User: How can a helix grip a surface crowded with acidic side chains, with only scattered hydrophobic spots between them? That is the problem at this site on a haloacid dehalogenase superfamily enzyme (subfamily IA) from Eubacterium cellulosolvens.

The target sequence is: MNNKTIPTDGIIFDVDGTLWDSTSIVADAWNKILRREFPEGVHIHHPGGNSDSPLLSADDLKKEFGKPLEDIIADLLPELSVQQQEDLMEKWYLAEDEALEEHAPAAFTGLEETLKVLRDQNYPLYIVSNCQAGYIETFLAATSLEDYFEDHLCPGDTDLLKADNIRLIAEKHNLKKAVYIGDIQNDCNAAREAGKVLAAADPRAGISFIWAAYGFGEVDAPDSVLMDIRELPELIRPAE

The starting 80-residue minibinder is: MSEEEKRKEEKRELRKLLKAKYKAFSKIDVAEVVIKVYVKRNGFASPEGKEAYESLFAFKEEAKKEIKKEIKRIKELLAQ

Backbone model:
Amino acid sequence: MNNKTIPTDGIIFDVDGTLWDSTSIVADAWNKILRREFPEGVHIHHPGGNSDSPLLSADDLKKEFGKPLEDIIADLLPELSVQQQEDLMEKWYLAEDEALEEHAPAAFTGLEETLKVLRDQNYPLYIVSNCQAGYIETFLAATSLEDYFEDHLCPGDTDLLKADNIRLIAEKHNLKKAVYIGDIQNDCNAAREAGKVLAAADPRAGISFIWAAYGFGEVDAPDSVLMDIRELPELIRPAE
Amino acid sequence: MSEEEKRKEEKRELRKLLKAKYKAFSKIDVAEVVIKVYVKRNGFASPEGKEAYESLFAFKEEAKKEIKKEIKRIKELLAQ
Repeated sequence: MNNKTIPTDGIIFDVDGTLWDSTSIVADAWNKILRREFPEGVHIHHPGGNSDSPLLSADDLKKEFGKPLEDIIADLLPELSVQQQEDLMEKWYLAEDEALEEHAPAAFTGLEETLKVLRDQNYPLYIVSNCQAGYIETFLAATSLEDYFEDHLCPGDTDLLKADNIRLIAEKHNLKKAVYIGDIQNDCNAAREAGKVLAAADPRAGISFIWAAYGFGEVDAPDSVLMDIRELPELIRPAE
Repeated sequence: MSEEEKRKEEKRELRKLLKAKYKAFSKIDVAEVVIKVYVKRNGFASPEGKEAYESLFAFKEEAKKEIKKEIKRIKELLAQ
């Protein structure tokens, strides 16, 4: 066995930080709401601790994306009451939908070309992301990539955790050697948890994790490292 | 209200409806996956249980088919 590639029968992708970067557009959309709702300003707990700005930056969102929105709001605006946070969450969801419809970013360079290669090699492709219902569809429509992906799932669809949704995709599509592609530690943790549950039912089943190192975060002990999306076909091979 | 503002408001309502349809589809789909996995691991306790399972799945598949038609129509309205 001289092959360092990962045996794979299905590829499950995260979105933000893995397939595109929506952070600037979403920050602008969220800031419009903050200016409207708090015209005198609001204190933001910036994750880097290096800013007194009353506005969110793309960098703030890069440090937060991957979490459920309620956790993101609690991190960024901990001084708001629970009711204020809930009201803001609904307004932010609506604002980001509108902004992404009008001004969606491009997918990361080389994504579609890579998806074509993977499809030609007969890998089924899926998406699992921590997002509201409709976000994945917005991504697919804005990038015209809908036809590449067989299925997708998010907590907004299911009210379940990322690990549960990864496992459900694998179960639904009878994947034994799926790989999850994500860019933050939470993605890796979710893939590991999903794999443990699958292996408990079938010892031959598991989920591997490939770290998209070009994304927003860092991951401890991934199964492989993806430095550019175009390299993905070189990291995997068909499962037996 | 201007025609542009009326159209923008109409699109917001269509997006809310579309999101609700995506959620409805997914909740049915996930329930089917959960039940299918349970049955694969444990089998059926009786012929009556098997018949109920098959009837429930036929009903759910028809419901998903109708939701897909609604989603397609909403997408067409948004594109106008």

Advisor: The binder lays its first helix across the site, offering lysines and arginines to the acids. All structures and binding changes here are computed, and none is confirmed by measurement. Each step mutates the working design, the best one so far.

User: How do K16->F, K23->M and K40->R alter the way the binder recognises the target?

Advisor: Predicted recognition worsens sharply. Originally, binder K16 rests on target L94, K23 lies against G156, and K40 sits near the like-charged K176. The mutant has no reliable placement. Removing positive charge beside an acidic surface may hurt, but the mutations cannot be judged separately.

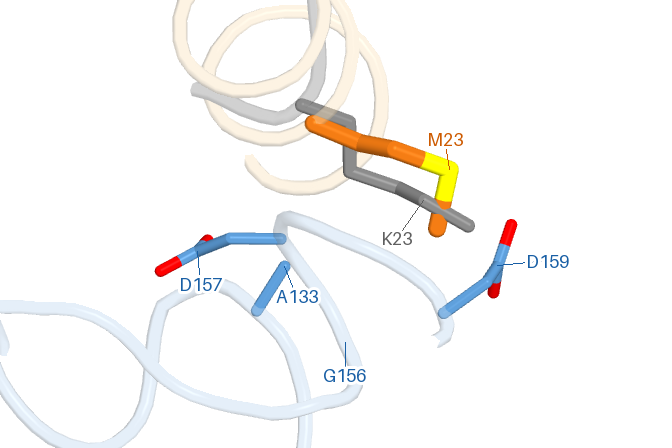
K23->M near target A133, G156, D157 and D159, with the old side chain gray, the new one orange and target residues blue. Dashes in these pictures mark polar contacts in a single prediction; the discussion ignores those that don't recur across predictions.

User: If we make R12->K, K27->L and K40->L, do we lose affinity?

Advisor: Yes, predicted affinity falls steeply, and the binding mode becomes uncertain. Binder R12 normally forms a salt bridge with target E98, and K27 with D159. Leucine cannot replace that charge pairing, and any relief of repulsion between binder position 40 and target K176 apparently fails to compensate.

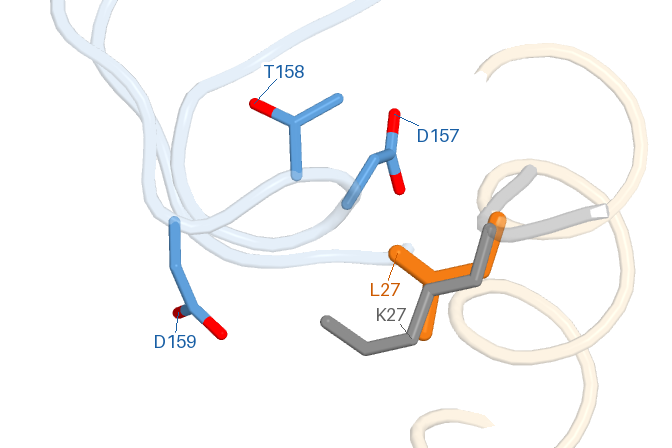
K27->L beside target D157, T158 and D159.

User: Say what R12->I, F25->H and V33->I do to the interaction with the target.

Advisor: They loosen the modelled interaction. Binder I12 gives up the bridge to target E98, and position 25 makes no lasting contact either way. The larger I33 reaches target L168 as well as K172, and binder V30 picks up T158, but the added packing does not rescue the combination.

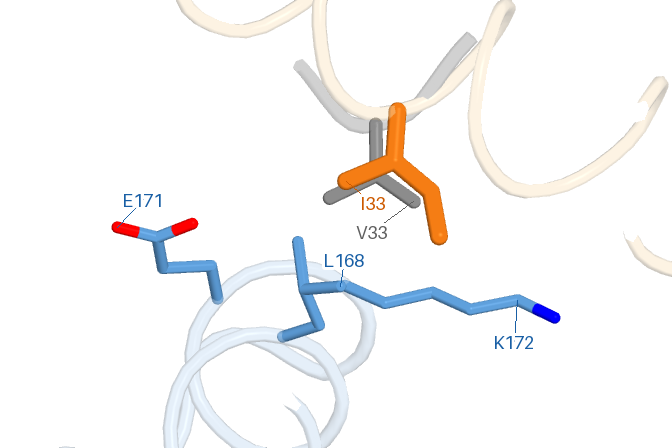
V33->I among target L168, E171 and K172.

User: How does K27->Y alter recognition?

Advisor: Recognition is predicted to worsen. The tyrosine leans on target T158 and hydrogen-bonds to D159, but the lysine's salt bridge is gone. This is the only mutation, which suggests that D159 prefers a charged partner here to a neutral donor.

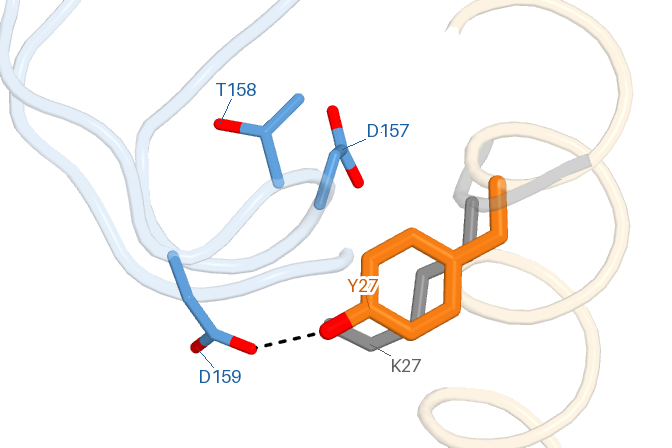
K27->Y beside target D157, T158 and D159.

User: If we make K23->R, do we lose affinity?

Advisor: No, we gain predicted affinity. The lysine simply rests on target G156. Arginine lies against A133, hydrogen-bonds to the G156 backbone and forms a salt bridge with D159. Its broad guanidinium group probably lets it serve backbone and carboxylate at once. R23 enters the working design.

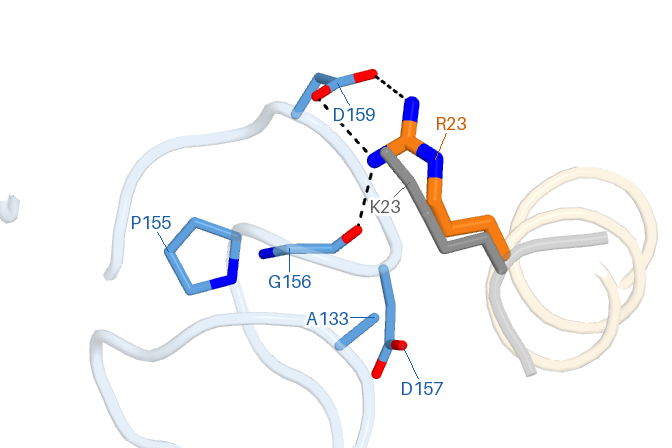
K23->R among target A133, P155, G156, D157 and D159.

User: Say what R15->N and K27->T do to the interaction.

Advisor: They loosen it greatly in the prediction, leaving no dependable complex. In the working design, binder R15 pairs with target E98 and E101, while K27 touches T158 and pairs with D159. Short, neutral replacements probably lack both the reach and the charge for those jobs.

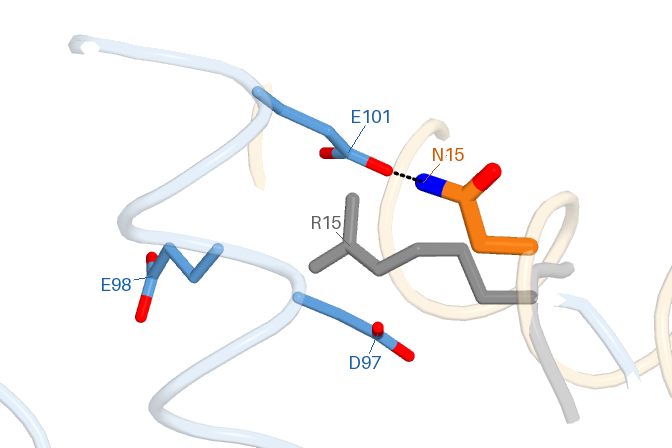
R15->N facing target D97, E98 and E101.

User: How do R15->K, Y22->R and R23->K alter recognition?

Advisor: Computed recognition worsens markedly. Binder K15 keeps target E101 and swaps E98 for D97. R22 pairs with E137 but loses the tyrosine's contact with G134. K23 retains D159 while letting go of A133 and G156. Binder K16 also leaves target L94, and K19 loses its bridge to D97. Extra positive charge seems a poor substitute for fit.

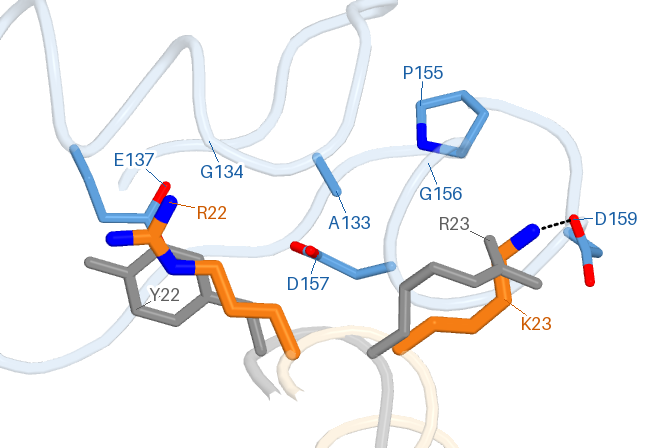
R23->K and Y22->R near target A133, G134, E137, G156 and D159.

User: If we make R23->E and D29->E, do we lose affinity?

Advisor: Yes, expected affinity drops heavily, and no convincing arrangement emerges. Binder E23 puts a negative charge where arginine meets target D159, so repulsion is a likely cause. The other mutation lengthens an acid sitting between favorable target K172 and like-charged D151, and its share is unknown.

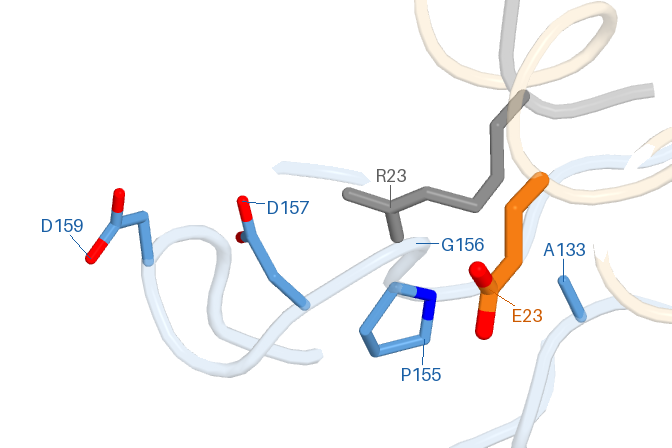
R23->E near target A133, G156, D157 and D159.

User: Say what K11->G and V33->A do to the interaction.

Advisor: The predicted interaction becomes far looser, with no trustworthy placement. Binder K11 has no regular target partner, but glycine can destabilise a helix. Alanine trims the valine that rests against target L168 and K172. Either could be responsible.

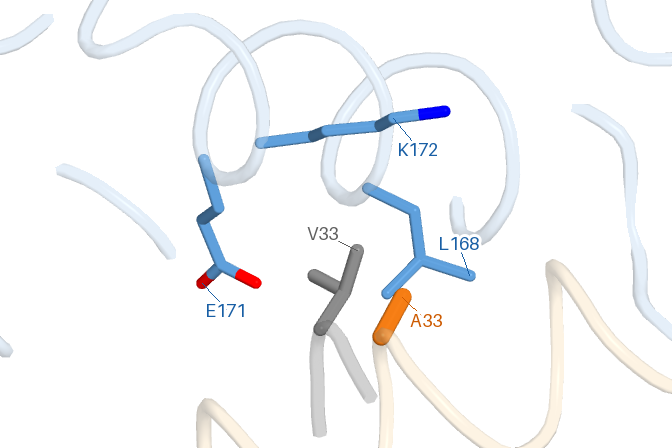
V33->A facing target L168, E171 and K172.

User: How do K19->A, K27->L and R41->K alter recognition?

Advisor: Predicted recognition is much worse, and where the binder sits is unclear. Binder K19 ordinarily pairs with target D97, hydrogen-bonds to Q132 and touches A133. Alanine cannot supply those polar links, nor can L27 bridge to D159. These losses seem likelier causes than changing R41, which only grazes target A201.

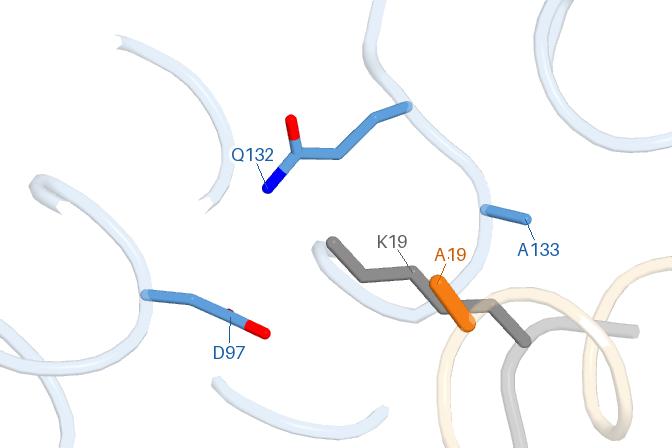
K19->A near target D97, Q132 and A133.

User: If we make R12->I, V37->T and E61->Q, do we lose affinity?

Advisor: No, computed affinity rises. Binder I12 trades the bridge to target E98 for hydrophobic contact with L94. T37 only brushes target E171, where valine sat more closely, and binder V33 now meets that glutamate. Q61, on the second helix, stays clear of the target. R12->I also appears in an earlier losing combination, so it cannot take the credit alone. All three are carried forward.

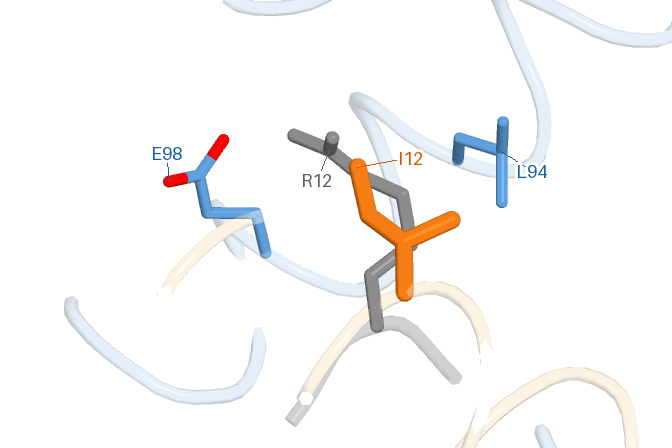
R12->I beside target L94 and E98.

User: Say what R15->Q and R23->Y do to the interaction.

Advisor: They loosen it severely in the model, which finds no credible binding mode. Binder R15 currently pairs with target E101, and R23 engages A133, G156, D157 and D159. Glutamine and tyrosine can donate hydrogen bonds, but probably cannot make up for the missing charges.

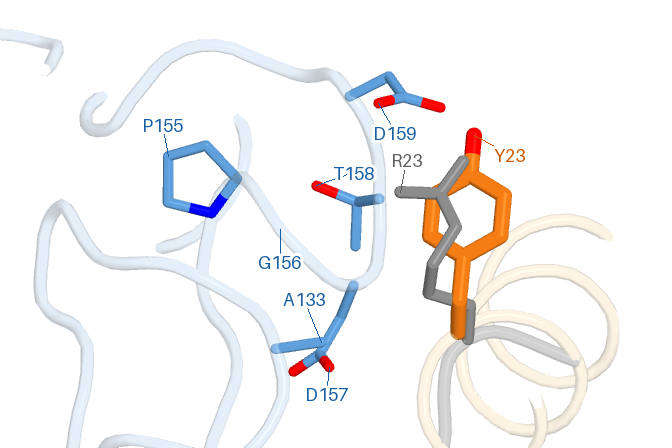
R23->Y, laid onto the earlier design's pose, near target A133, G156, D157 and D159.

User: How do K16->Y, Y22->N and T37->H alter recognition?

Advisor: Recognition is expected to worsen greatly, and the complex is poorly defined. In the working design, binder K16 bridges to target E90 while lying on L94, Y22 covers G134 and E137, and T37 skims E171. Losing the lysine's charge or the aromatic ring's broad surface could explain the result.

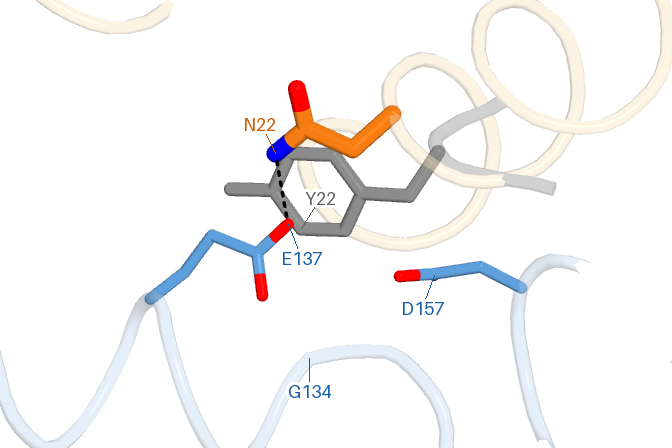
Y22->N near target G134, E137 and D157.

User: If we make S26->A and L78->I, do we lose affinity?

Advisor: No, predicted affinity improves. Binder A26 sits against target D157 just as serine does, and I78, on the second helix, gains a glancing touch on E101. The contacts hardly explain the gain, though alanine's stronger preference for helices may help. Both join the working design.

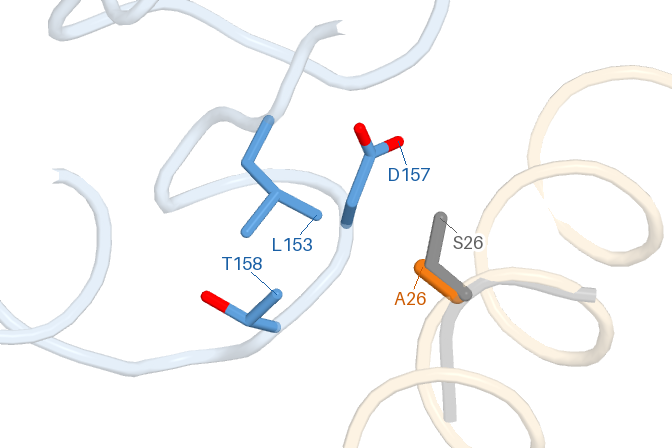
S26->A beside target L153, D157 and T158.

User: Say what K19->V does to the interaction.

Advisor: It loosens the predicted interaction. Valine loses the bridge to target D97 and the hydrogen bond to Q132, and scarcely reaches A133. Binder R23 also slips off target D157, and V33 off L168. This lone mutation suggests that lysine's long, charged side chain helps seat the helix.

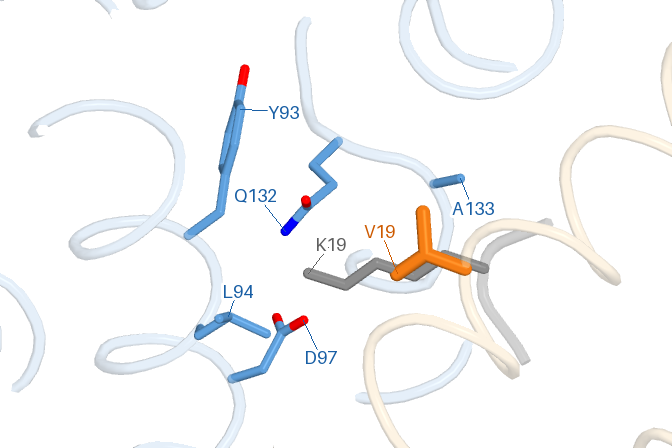
K19->V among target Y93, L94, D97, Q132 and A133.

User: How does K75->L alter recognition?

Advisor: Predicted recognition is essentially unchanged. Neither side chain at this second-helix position holds on to the target. A bridge appears between binder R41 and target E171 without a clear benefit, and the working design keeps K75.

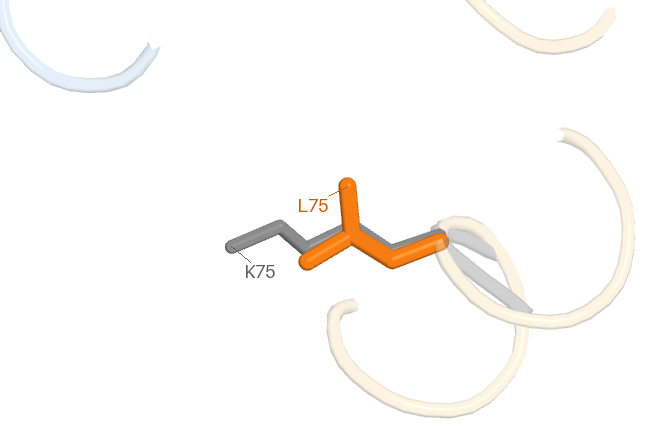
K75->L, with no target residue close enough to be drawn.

User: Which design comes out best?

Advisor: It is the one carrying R12->I, K23->R, S26->A, V37->T, E61->Q and L78->I. It is predicted to bind far better than the starting design, and its modelled interface is well defined.

Its sequence is: MSEEEKRKEEKIELRKLLKAKYRAFAKIDVAEVVIKTYVKRNGFASPEGKEAYESLFAFKQEAKKEIKKEIKRIKELIAQ

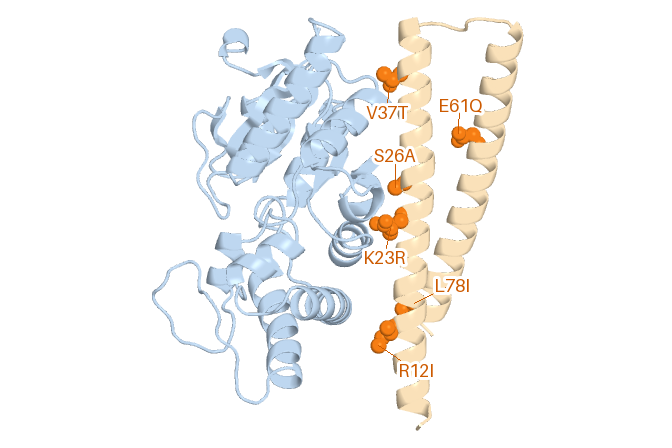
The whole final complex, with the target pale blue, the binder pale orange and side chains that differ from the start as orange spheres.

User: What does this target want from a binder?

Advisor: The predictions favor a helix with long, positive side chains in particular places. The clearest evidence supports binder R23 for target D159 and the G156 backbone, K19 for D97 and Q132, and K27 for D159. Binder R15 and K16 extend the pattern to target E101 and E90, though they are only tested alongside other mutations.

Packing fills the gaps, with less direct evidence for each choice. Binder I12 meets target L94, aromatic Y22 covers G134 and E137, small A26 fits against D157, and V30 and V33 rest on L168. Binder D29 supplies an acid for target K172.

The predictions argue against neutral replacements at binder positions 19 and 27, and against trading away R23. Combinations that shrink Y22 or V33, or put glycine in the binding helix, also fare badly. Each charge seems to count most where its side chain also fits the surface beneath it.